# Designing a nanobody against SsgA

The target is SsgA, the Streptomyces sporulation and cell division protein.

Target sequence, possibly one domain of the protein: MTEPPDVEALRVPTTAFVMLARDDGAMVAAELVYRPQDCLAVGVALLGPGGTKVVWTFAWELLARGLMGPAGDGDIIVRPAPGPVAGVEVALVAPSVAALRLPACDVATIVRRIRARDGVDEHRIAPALDRELAAITNSV

Starting nanobody, numbered sequentially along the chain: QLQLVESGGGLVQAGGSMRLSCAASGSTSGYVMGWHRQAPGKQRELVAAIRGSLIAHDDSVKGRFTISRDNTKNTVYLQMNSLKVEDTAVYYCARLENPLAPPDYWGQGTQVTVSS

Modelled complex:
Amino acid sequence: MTEPPDVEALRVPTTAFVMLARDDGAMVAAELVYRPQDCLAVGVALLGPGGTKVVWTFAWELLARGLMGPAGDGDIIVRPAPGPVAGVEVALVAPSVAALRLPACDVATIVRRIRARDGVDEHRIAPALDRELAAITNSV
Amino acid sequence: QLQLVESGGGLVQAGGSMRLSCAASGSTSGYVMGWHRQAPGKQRELVAAIRGSLIAHDDSVKGRFTISRDNTKNTVYLQMNSLKVEDTAVYYCARLENPLAPPDYWGQGTQVTVSS
Repeated sequence: MTEPPDVEALRVPTTAFVMLARDDGAMVAAELVYRPQDCLAVGVALLGPGGTKVVWTFAWELLARGLMGPAGDGDIIVRPAPGPVAGVEVALVAPSVAALRLPACDVATIVRRIRARDGVDEHRIAPALDRELAAITNSV
Repeated sequence: QLQLVESGGGLVQAGGSMRLSCAASGSTSGYVMGWHRQAPGKQRELVAAIRGSLIAHDDSVKGRFTISRDNTKNTVYLQMNSLKVEDTAVYYCARLENPLAPPDYWGQGTQVTVSS
């Protein structure tokens, strides 16, 4: 039996670069998924070895913070990943050597859609204020 | 030298629930812990894995199975709900470097049988 259709889920198709060792990586089709019933989390669904579909689930706010600078929770670190196309890297903390690199535009898209579900939200201004304060301290 | 011992398997009717436990003989901090299963005539496949806030799972068990762990007891759990006959398998506890890597330690396995 399949799950019922998830009419409230937010889905953003994307492509992930999956790095399982320092020299071993591959581009795979992926999807960023947010479900209101698991409202603190986001999933990155990707093809695993042998064609198995594996979903990485972690806090969505790590993606939001990781667009702007390193953000972590002791087990994963999310950070901007520079390159020809701006990206976001989701990496396991050592001793693991595994990471996903996602296009920054797709990450920004799902983060904006998640934030928009709360409507107008004054506490969503805090990251912009933090950026302004950082700019002031760095301009001297 | 890490040893993993599963418990909690057995017979359950379809639609039922079951909780598996895996006791580790030493600390598993800093590692991904997971459950794999092997149905008759099939290869072992990942069911779910956990490292702190990161959870990885096979898409087929989403919403039905929940992995958790208690690092103070070196124990990993798999709560299985809405069981189906196709969930019948030997379930193995495992330690992994990452959710897509083959495990470097396995338990002996515990049989789960789901009857119609």

Nothing here rests on a binding measurement: every structure and outcome is a prediction.

1. What happens with N98->Y, which puts an aromatic ring in place of a CDR3 asparagine resting against the target's A98? Predicted affinity falls sharply, and the starting design remains the incumbent, the best so far. The mutant cannot be placed reliably on the target, so its contacts are unknown, but tyrosine may be too bulky for this spot.

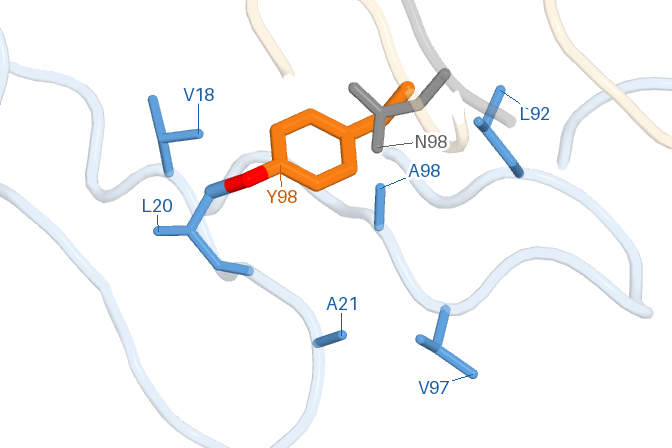
N98->Y near the target's L20, V97 and A98, with the old side chain gray, the new one orange and target residues blue. Dashes in these pictures mark polar contacts in a single prediction; the description keeps to bonds found in a majority of the models.

2. Can glutamine serve at two CDR2 positions, through R51->Q and H57->Q? R51 forms a salt bridge with the target's D75 and hydrogen bonds to its S96 and the backbone of V93 and A94, while H57 lies against the target's V55 and pairs with its backbone. The modelled interface deteriorates badly, leaving no dependable pose. Losing arginine's charge is a plausible cause, though the two mutations cannot be separated here.

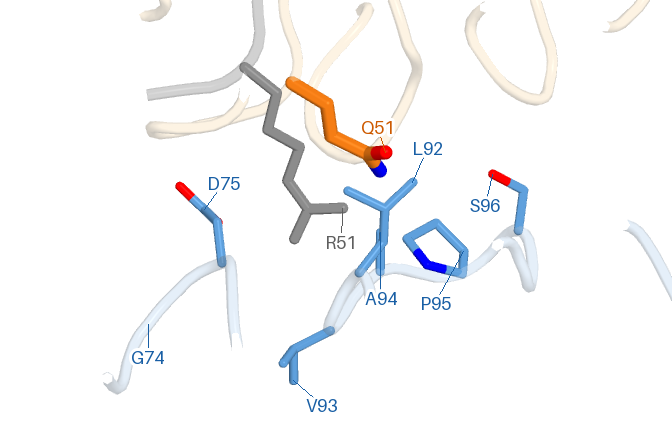
R51->Q beside the target's D75, V93, A94 and S96.

3. What about R51->E and H57->I, which bring an acid to the position facing the target's D75 and a branched hydrocarbon to the one on its V55? There is a large fall in predicted affinity. No trustworthy arrangement emerges, but glutamate would be expected to repel the aspartate that arginine attracts. Isoleucine's share in the result is unknown.

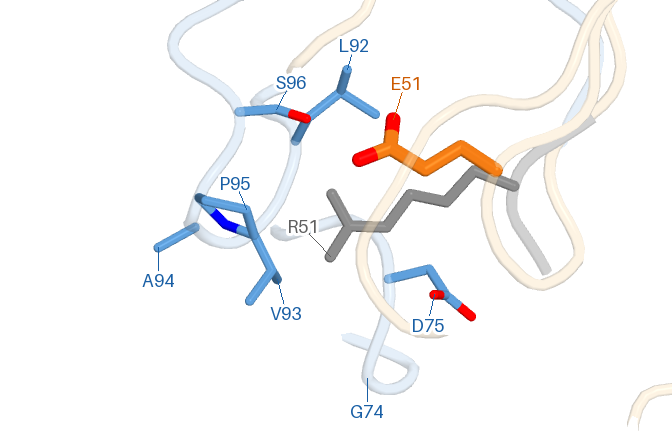
R51->E, laid onto the incumbent's pose, with the target's D75, V93 and S96.

4. Does G52->S, adding a small side chain where a CDR2 glycine just grazes the target's D75, make a difference? It does: predicted affinity falls, and the binder's position becomes uncertain. The loop may need glycine's backbone freedom, or may have no room for a side chain.

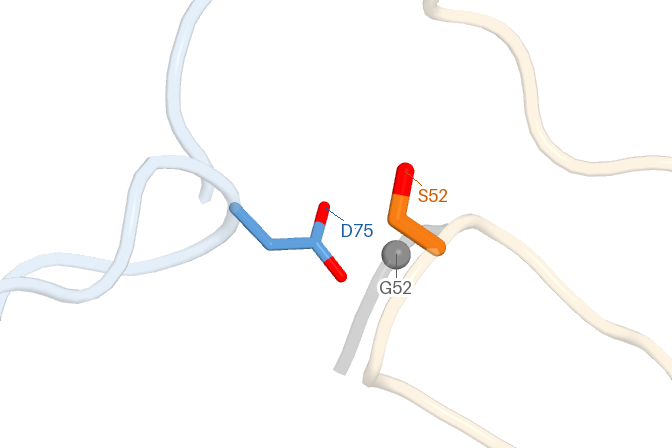
G52->S next to the target's D75.

5. How does R51->V fare alone, swapping the arginine that links the target's D75 to its V93–S96 loop for a short hydrophobic residue? Predicted affinity drops far below the incumbent's, and no reliable pose is found. This design isolates position 51, and suggests that it depends on the reach, charge and hydrogen bond donors that valine lacks.

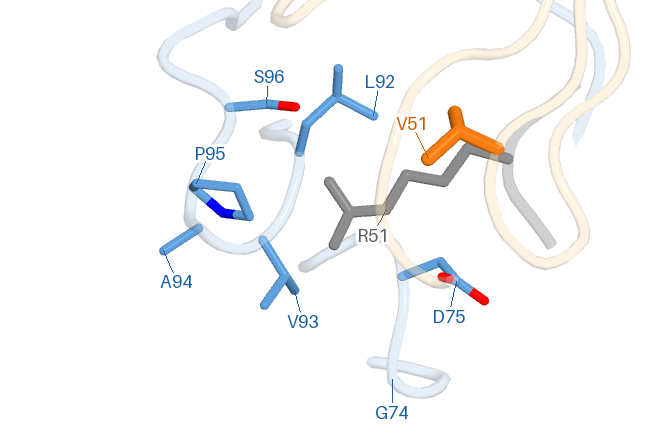
R51->V, overlaid on the incumbent's pose, near the target's D75, V93 and A94.

6. What if an acid shifts one place along CDR3, through E97->T and N98->D? E97 hydrogen bonds through its backbone to the target's S96, and N98 sits on the target's A98. The modelled interface deteriorates. T97 only brushes the target's P95 and S96, while D98 lies against its S96 and A98. Elsewhere, the binder's P99 gains contact with target L92, and its L54 loses target F58. The missing hydrogen bond or the relocated charge could be responsible.

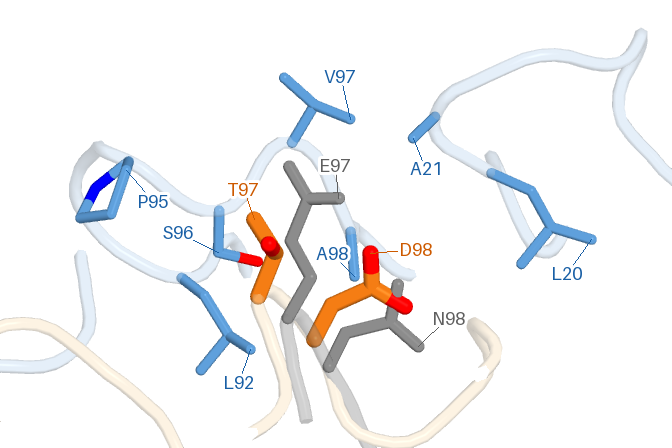
E97->T and N98->D with the target's P95, S96 and A98.

7. What comes of A56->L, enlarging a CDR2 alanine that hardly reaches the target's V54, V55 and W56? Predicted affinity rises, and this design becomes the incumbent. L56 settles against the target's V54 and W56, and the binder's P99 picks up target L92. Binder residues 55 and 57 already pair with this target strand through their backbones, so leucine probably covers hydrophobic surface held conveniently within reach.

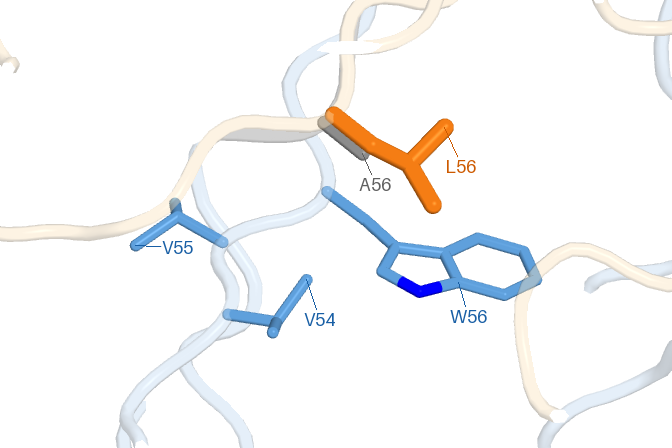
A56->L against the target's V54, V55 and W56.

8. With L56 carried forward, what do Y31->D and S53->N do? In CDR1, Y31 leans on the target's P95, while in CDR2, S53 hydrogen bonds to target D73 and, through its backbone, to D75. A steep fall in predicted affinity follows, with no convincing pose. An extra negative charge may be unwelcome near this acidic part of the target, but neither mutation is tested alone.

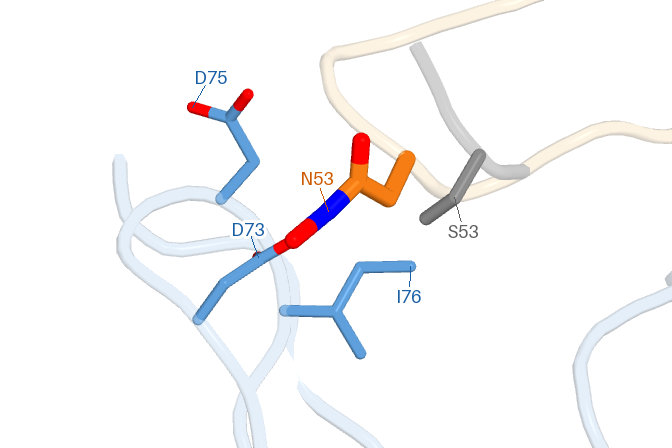
S53->N among the target's D73, D75 and I76.

9. How do Y31->I and E97->S compare with the tyrosine on the target's P95 and the glutamate whose backbone bonds to its S96? Predicted affinity is essentially unchanged, and the incumbent stays. I31 makes no lasting contact, while S97 keeps the backbone hydrogen bond. Neither original side chain seems essential, unless the two mutations offset each other.

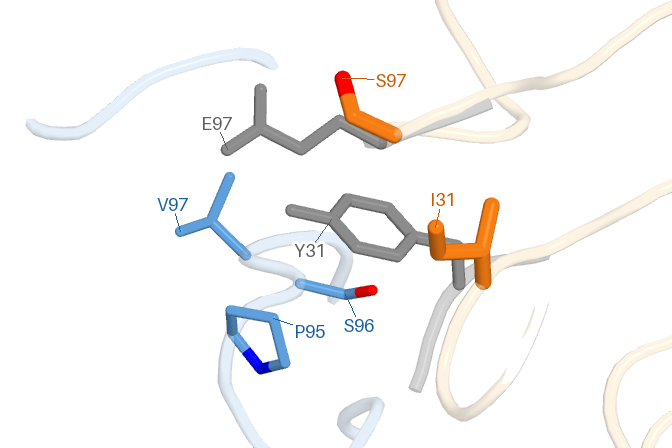
Y31->I and E97->S by the target's P95, S96 and V97.

10. What follows from I55->V and N98->H? I55 pairs backbone to backbone with the target's T57, and N98 now touches its V97 and A98. The modelled interface deteriorates greatly. The valine keeps the pairing, H98 adds contact with target L20, and the binder's S53 moves against target D75. However, the binder's Y31 leaves target P95, and R51 trades its salt bridge and packing with D75 for a hydrogen bond to that residue's backbone. The loss of the salt bridge may outweigh the gains.

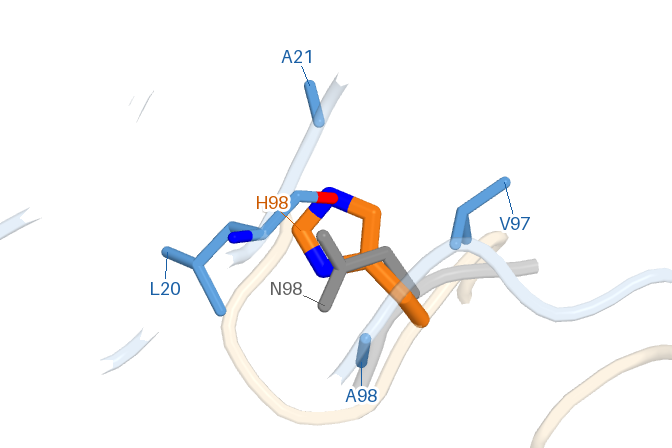
N98->H near the target's L20, V97 and A98.

11. How does the binder take to P99->M, a longer, flexible side chain where a CDR3 proline nestles among the target's W56, L92 and A98? Predicted affinity falls a long way, and the complex has no well-defined arrangement. Methionine is also hydrophobic, so proline's compact shape or its restraint on the loop is probably what matters.

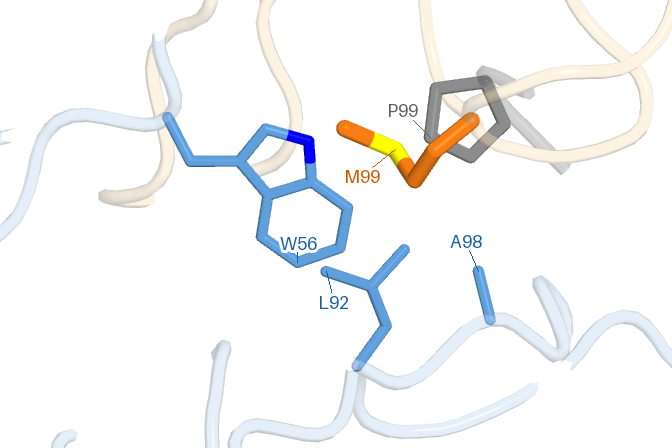
P99->M with the target's W56, L92 and A98.

12. What does N98->D do by itself, placing a charge on the residue that contacts the target's V97 and A98 while scarcely altering its shape? The fall in predicted affinity is large. D98 hydrogen bonds to target S96 instead of packing, the binder's Y31 loses target P95, and R51 no longer lies against target D75 and V93. A neutral amide seems to seat this loop better. The milder loss in design 6 involves a second mutation and a different incumbent, so the two are hard to compare.

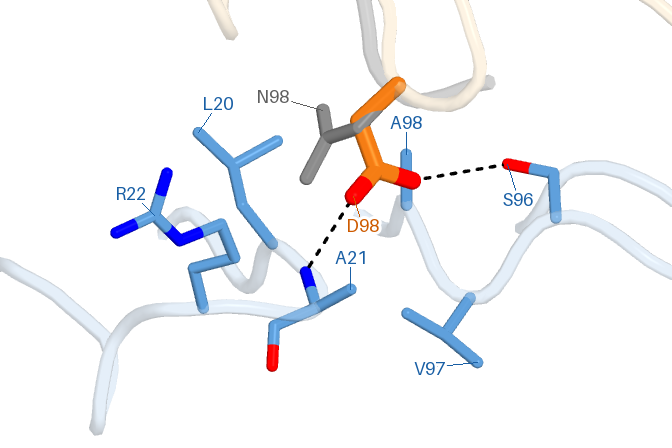
N98->D beside the target's S96, V97 and A98.

13. What is the effect of S53->K with P99->L, putting a positive charge where serine bonds to the target's D73 and D75, and leucine where proline meets its W56, L92 and A98? The modelled interface deteriorates severely, and no pose can be trusted. Lysine looks complementary to those acids, but any benefit could be hidden by the removal of proline, already costly in design 11.

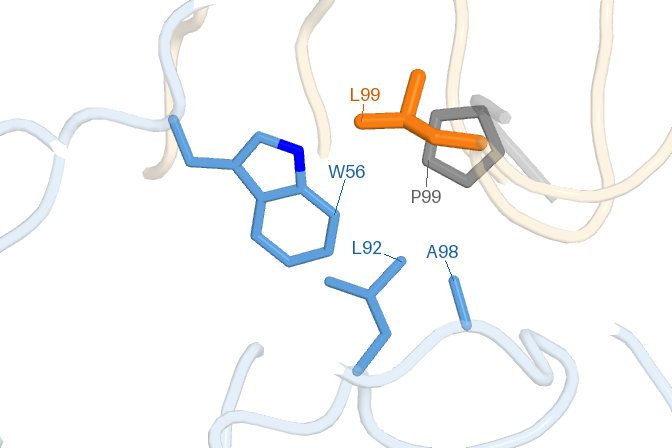
P99->L, placed on the incumbent's pose, with the target's W56, L92 and A98.

14. Can R51->N supply a polar substitute for the arginine that bridges to the target's D75, lies on its V93 and hydrogen bonds along that loop? Predicted affinity falls heavily. N51 makes only glancing contact with the target's D75, L92 and S96, and the binder's L100 loses target L20. Asparagine can donate hydrogen bonds, but it is uncharged and apparently too short to deliver them here.

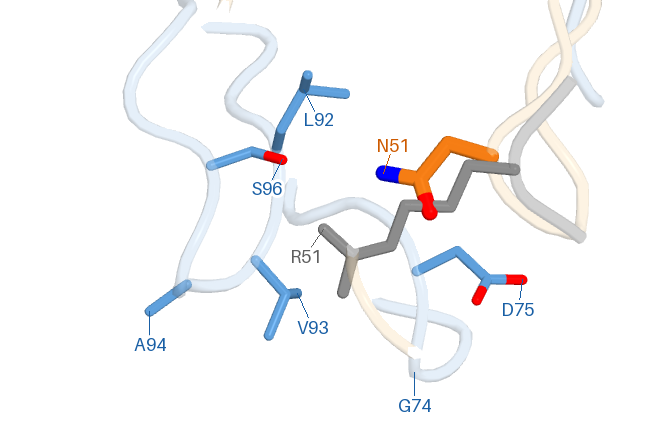
R51->N facing the target's D75, L92 and S96.

15. Where do H57->Q and E97->L lead? H57 rests on the target's V55 and pairs with its backbone, and E97 offers a backbone hydrogen bond to target S96. The modelled interface improves, and both mutations join L56 in a new incumbent. Both backbone bonds survive. Q57 gives up the packing on V55, while L97 adds packing on the target's P95 and S96. That added cover may explain the gain, although it is not isolated, and it comes as the binder's R51 loses its bond to S96 and L100 loses target V18.

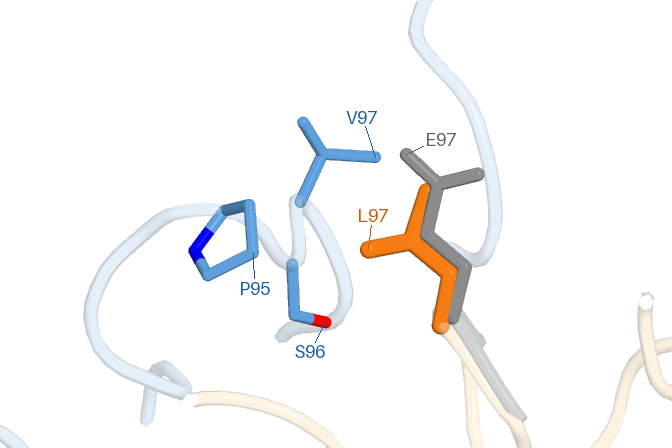
E97->L alongside the target's P95, S96 and V97.

16. How does this incumbent respond to R51->Q and I55->T? R51 still holds the target's D75 and its V93–A94 backbone, and I55 pairs with target T57. Predicted affinity falls steeply, with no credible placement of the binder. Threonine may contribute, but the result matches every other replacement of R51, each of which removes the positive charge.

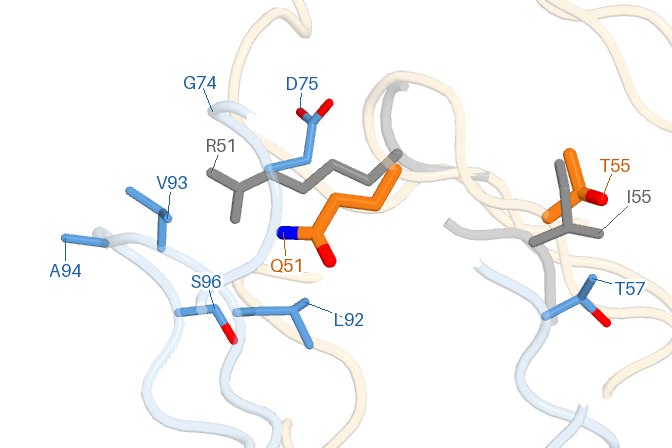
R51->Q and I55->T, laid onto the incumbent's pose, near the target's T57, D75 and V93.

17. What do L97->S and P99->I bring to CDR3, where leucine covers the target's P95 and S96 and proline fits against its W56, L92 and A98? They bring a large deterioration of the modelled interface, and the pose is unresolved. Serine at 97 is tolerated in design 9, whereas every design lacking P99 does poorly, so isoleucine is the likelier cause. Losing leucine's packing may add to the cost.

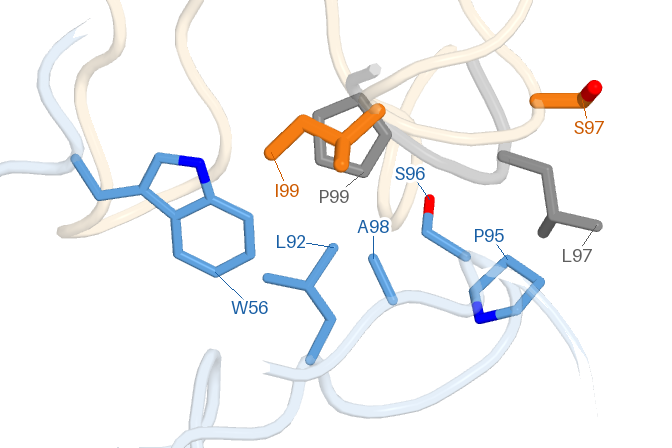
L97->S and P99->I with the target's W56, L92, P95 and S96.

18. What about two asparagines in CDR2, S53->N and D58->N? S53 hydrogen bonds to the target's D73, and D58 just skims its K53. Predicted affinity rises, making this the incumbent. N53 lightly touches the target's T57, F58, D73 and D75, and N58 its T52, K53 and V54. The binder's R51 loses its bond to the backbone of target A94, and P99 loses target W56. These contacts do not explain the gain, and neither mutation can claim it alone.

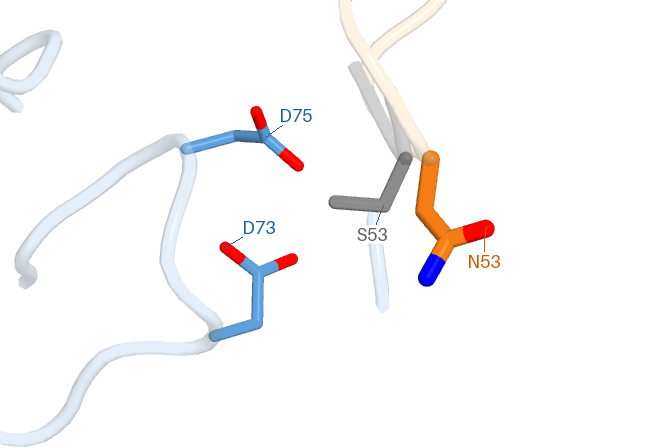
S53->N near the target's D73 and D75.

The best design overall is design 18, which carries S53->N, A56->L, H57->Q, D58->N and E97->L. Its predicted affinity is far above that of the start, and its interface is modelled with confidence.

Final nanobody: QLQLVESGGGLVQAGGSMRLSCAASGSTSGYVMGWHRQAPGKQRELVAAIRGNLILQNDSVKGRFTISRDNTKNTVYLQMNSLKVEDTAVYYCARLLNPLAPPDYWGQGTQVTVSS

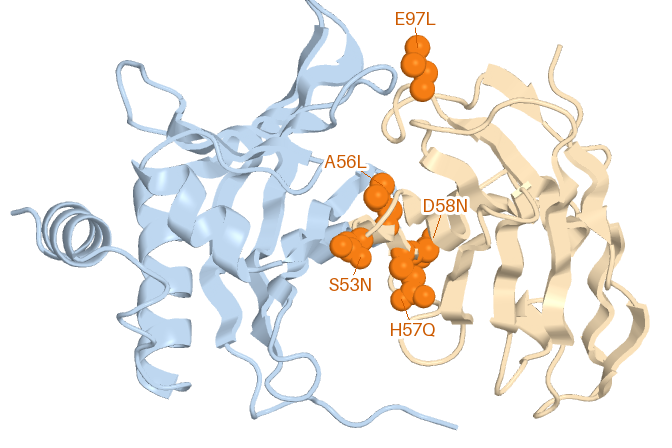
The final complex, with the target pale blue, the binder pale orange and the side chains that differ from the start as orange spheres.

The predictions favor a binder whose CDR2 runs along a target strand, with the backbones of I55, Q57 and D59 bonded to the target's T57, V55 and K53. Hydrophobic side chains accompany that pairing. The binder's L54, never varied, lies among the target's W56, F58, I76 and L92. Leucine at 56, against target W56, is the only mutation that raises predicted affinity on its own.

At position 51 the predictions favor arginine, long and positive enough to join the target's D75 to its V93–S96 loop. In CDR3 they favor a small neutral amide at 98, against target V97 and A98, and proline at 99, against target L92 and A98. The unchanged L100 covers the target's V18, L20 and W56. Leucine at 97, on target P95 and S96, is favored together with glutamine at 57, and the asparagines at 53 and 58 are likewise supported only as a pair.

The predictions argue against replacing the binder's R51 or P99, adding a side chain at G52, or putting an acid or a ring at 98. They favor adding hydrophobic contact beside existing backbone hydrogen bonds while leaving the salt bridge undisturbed.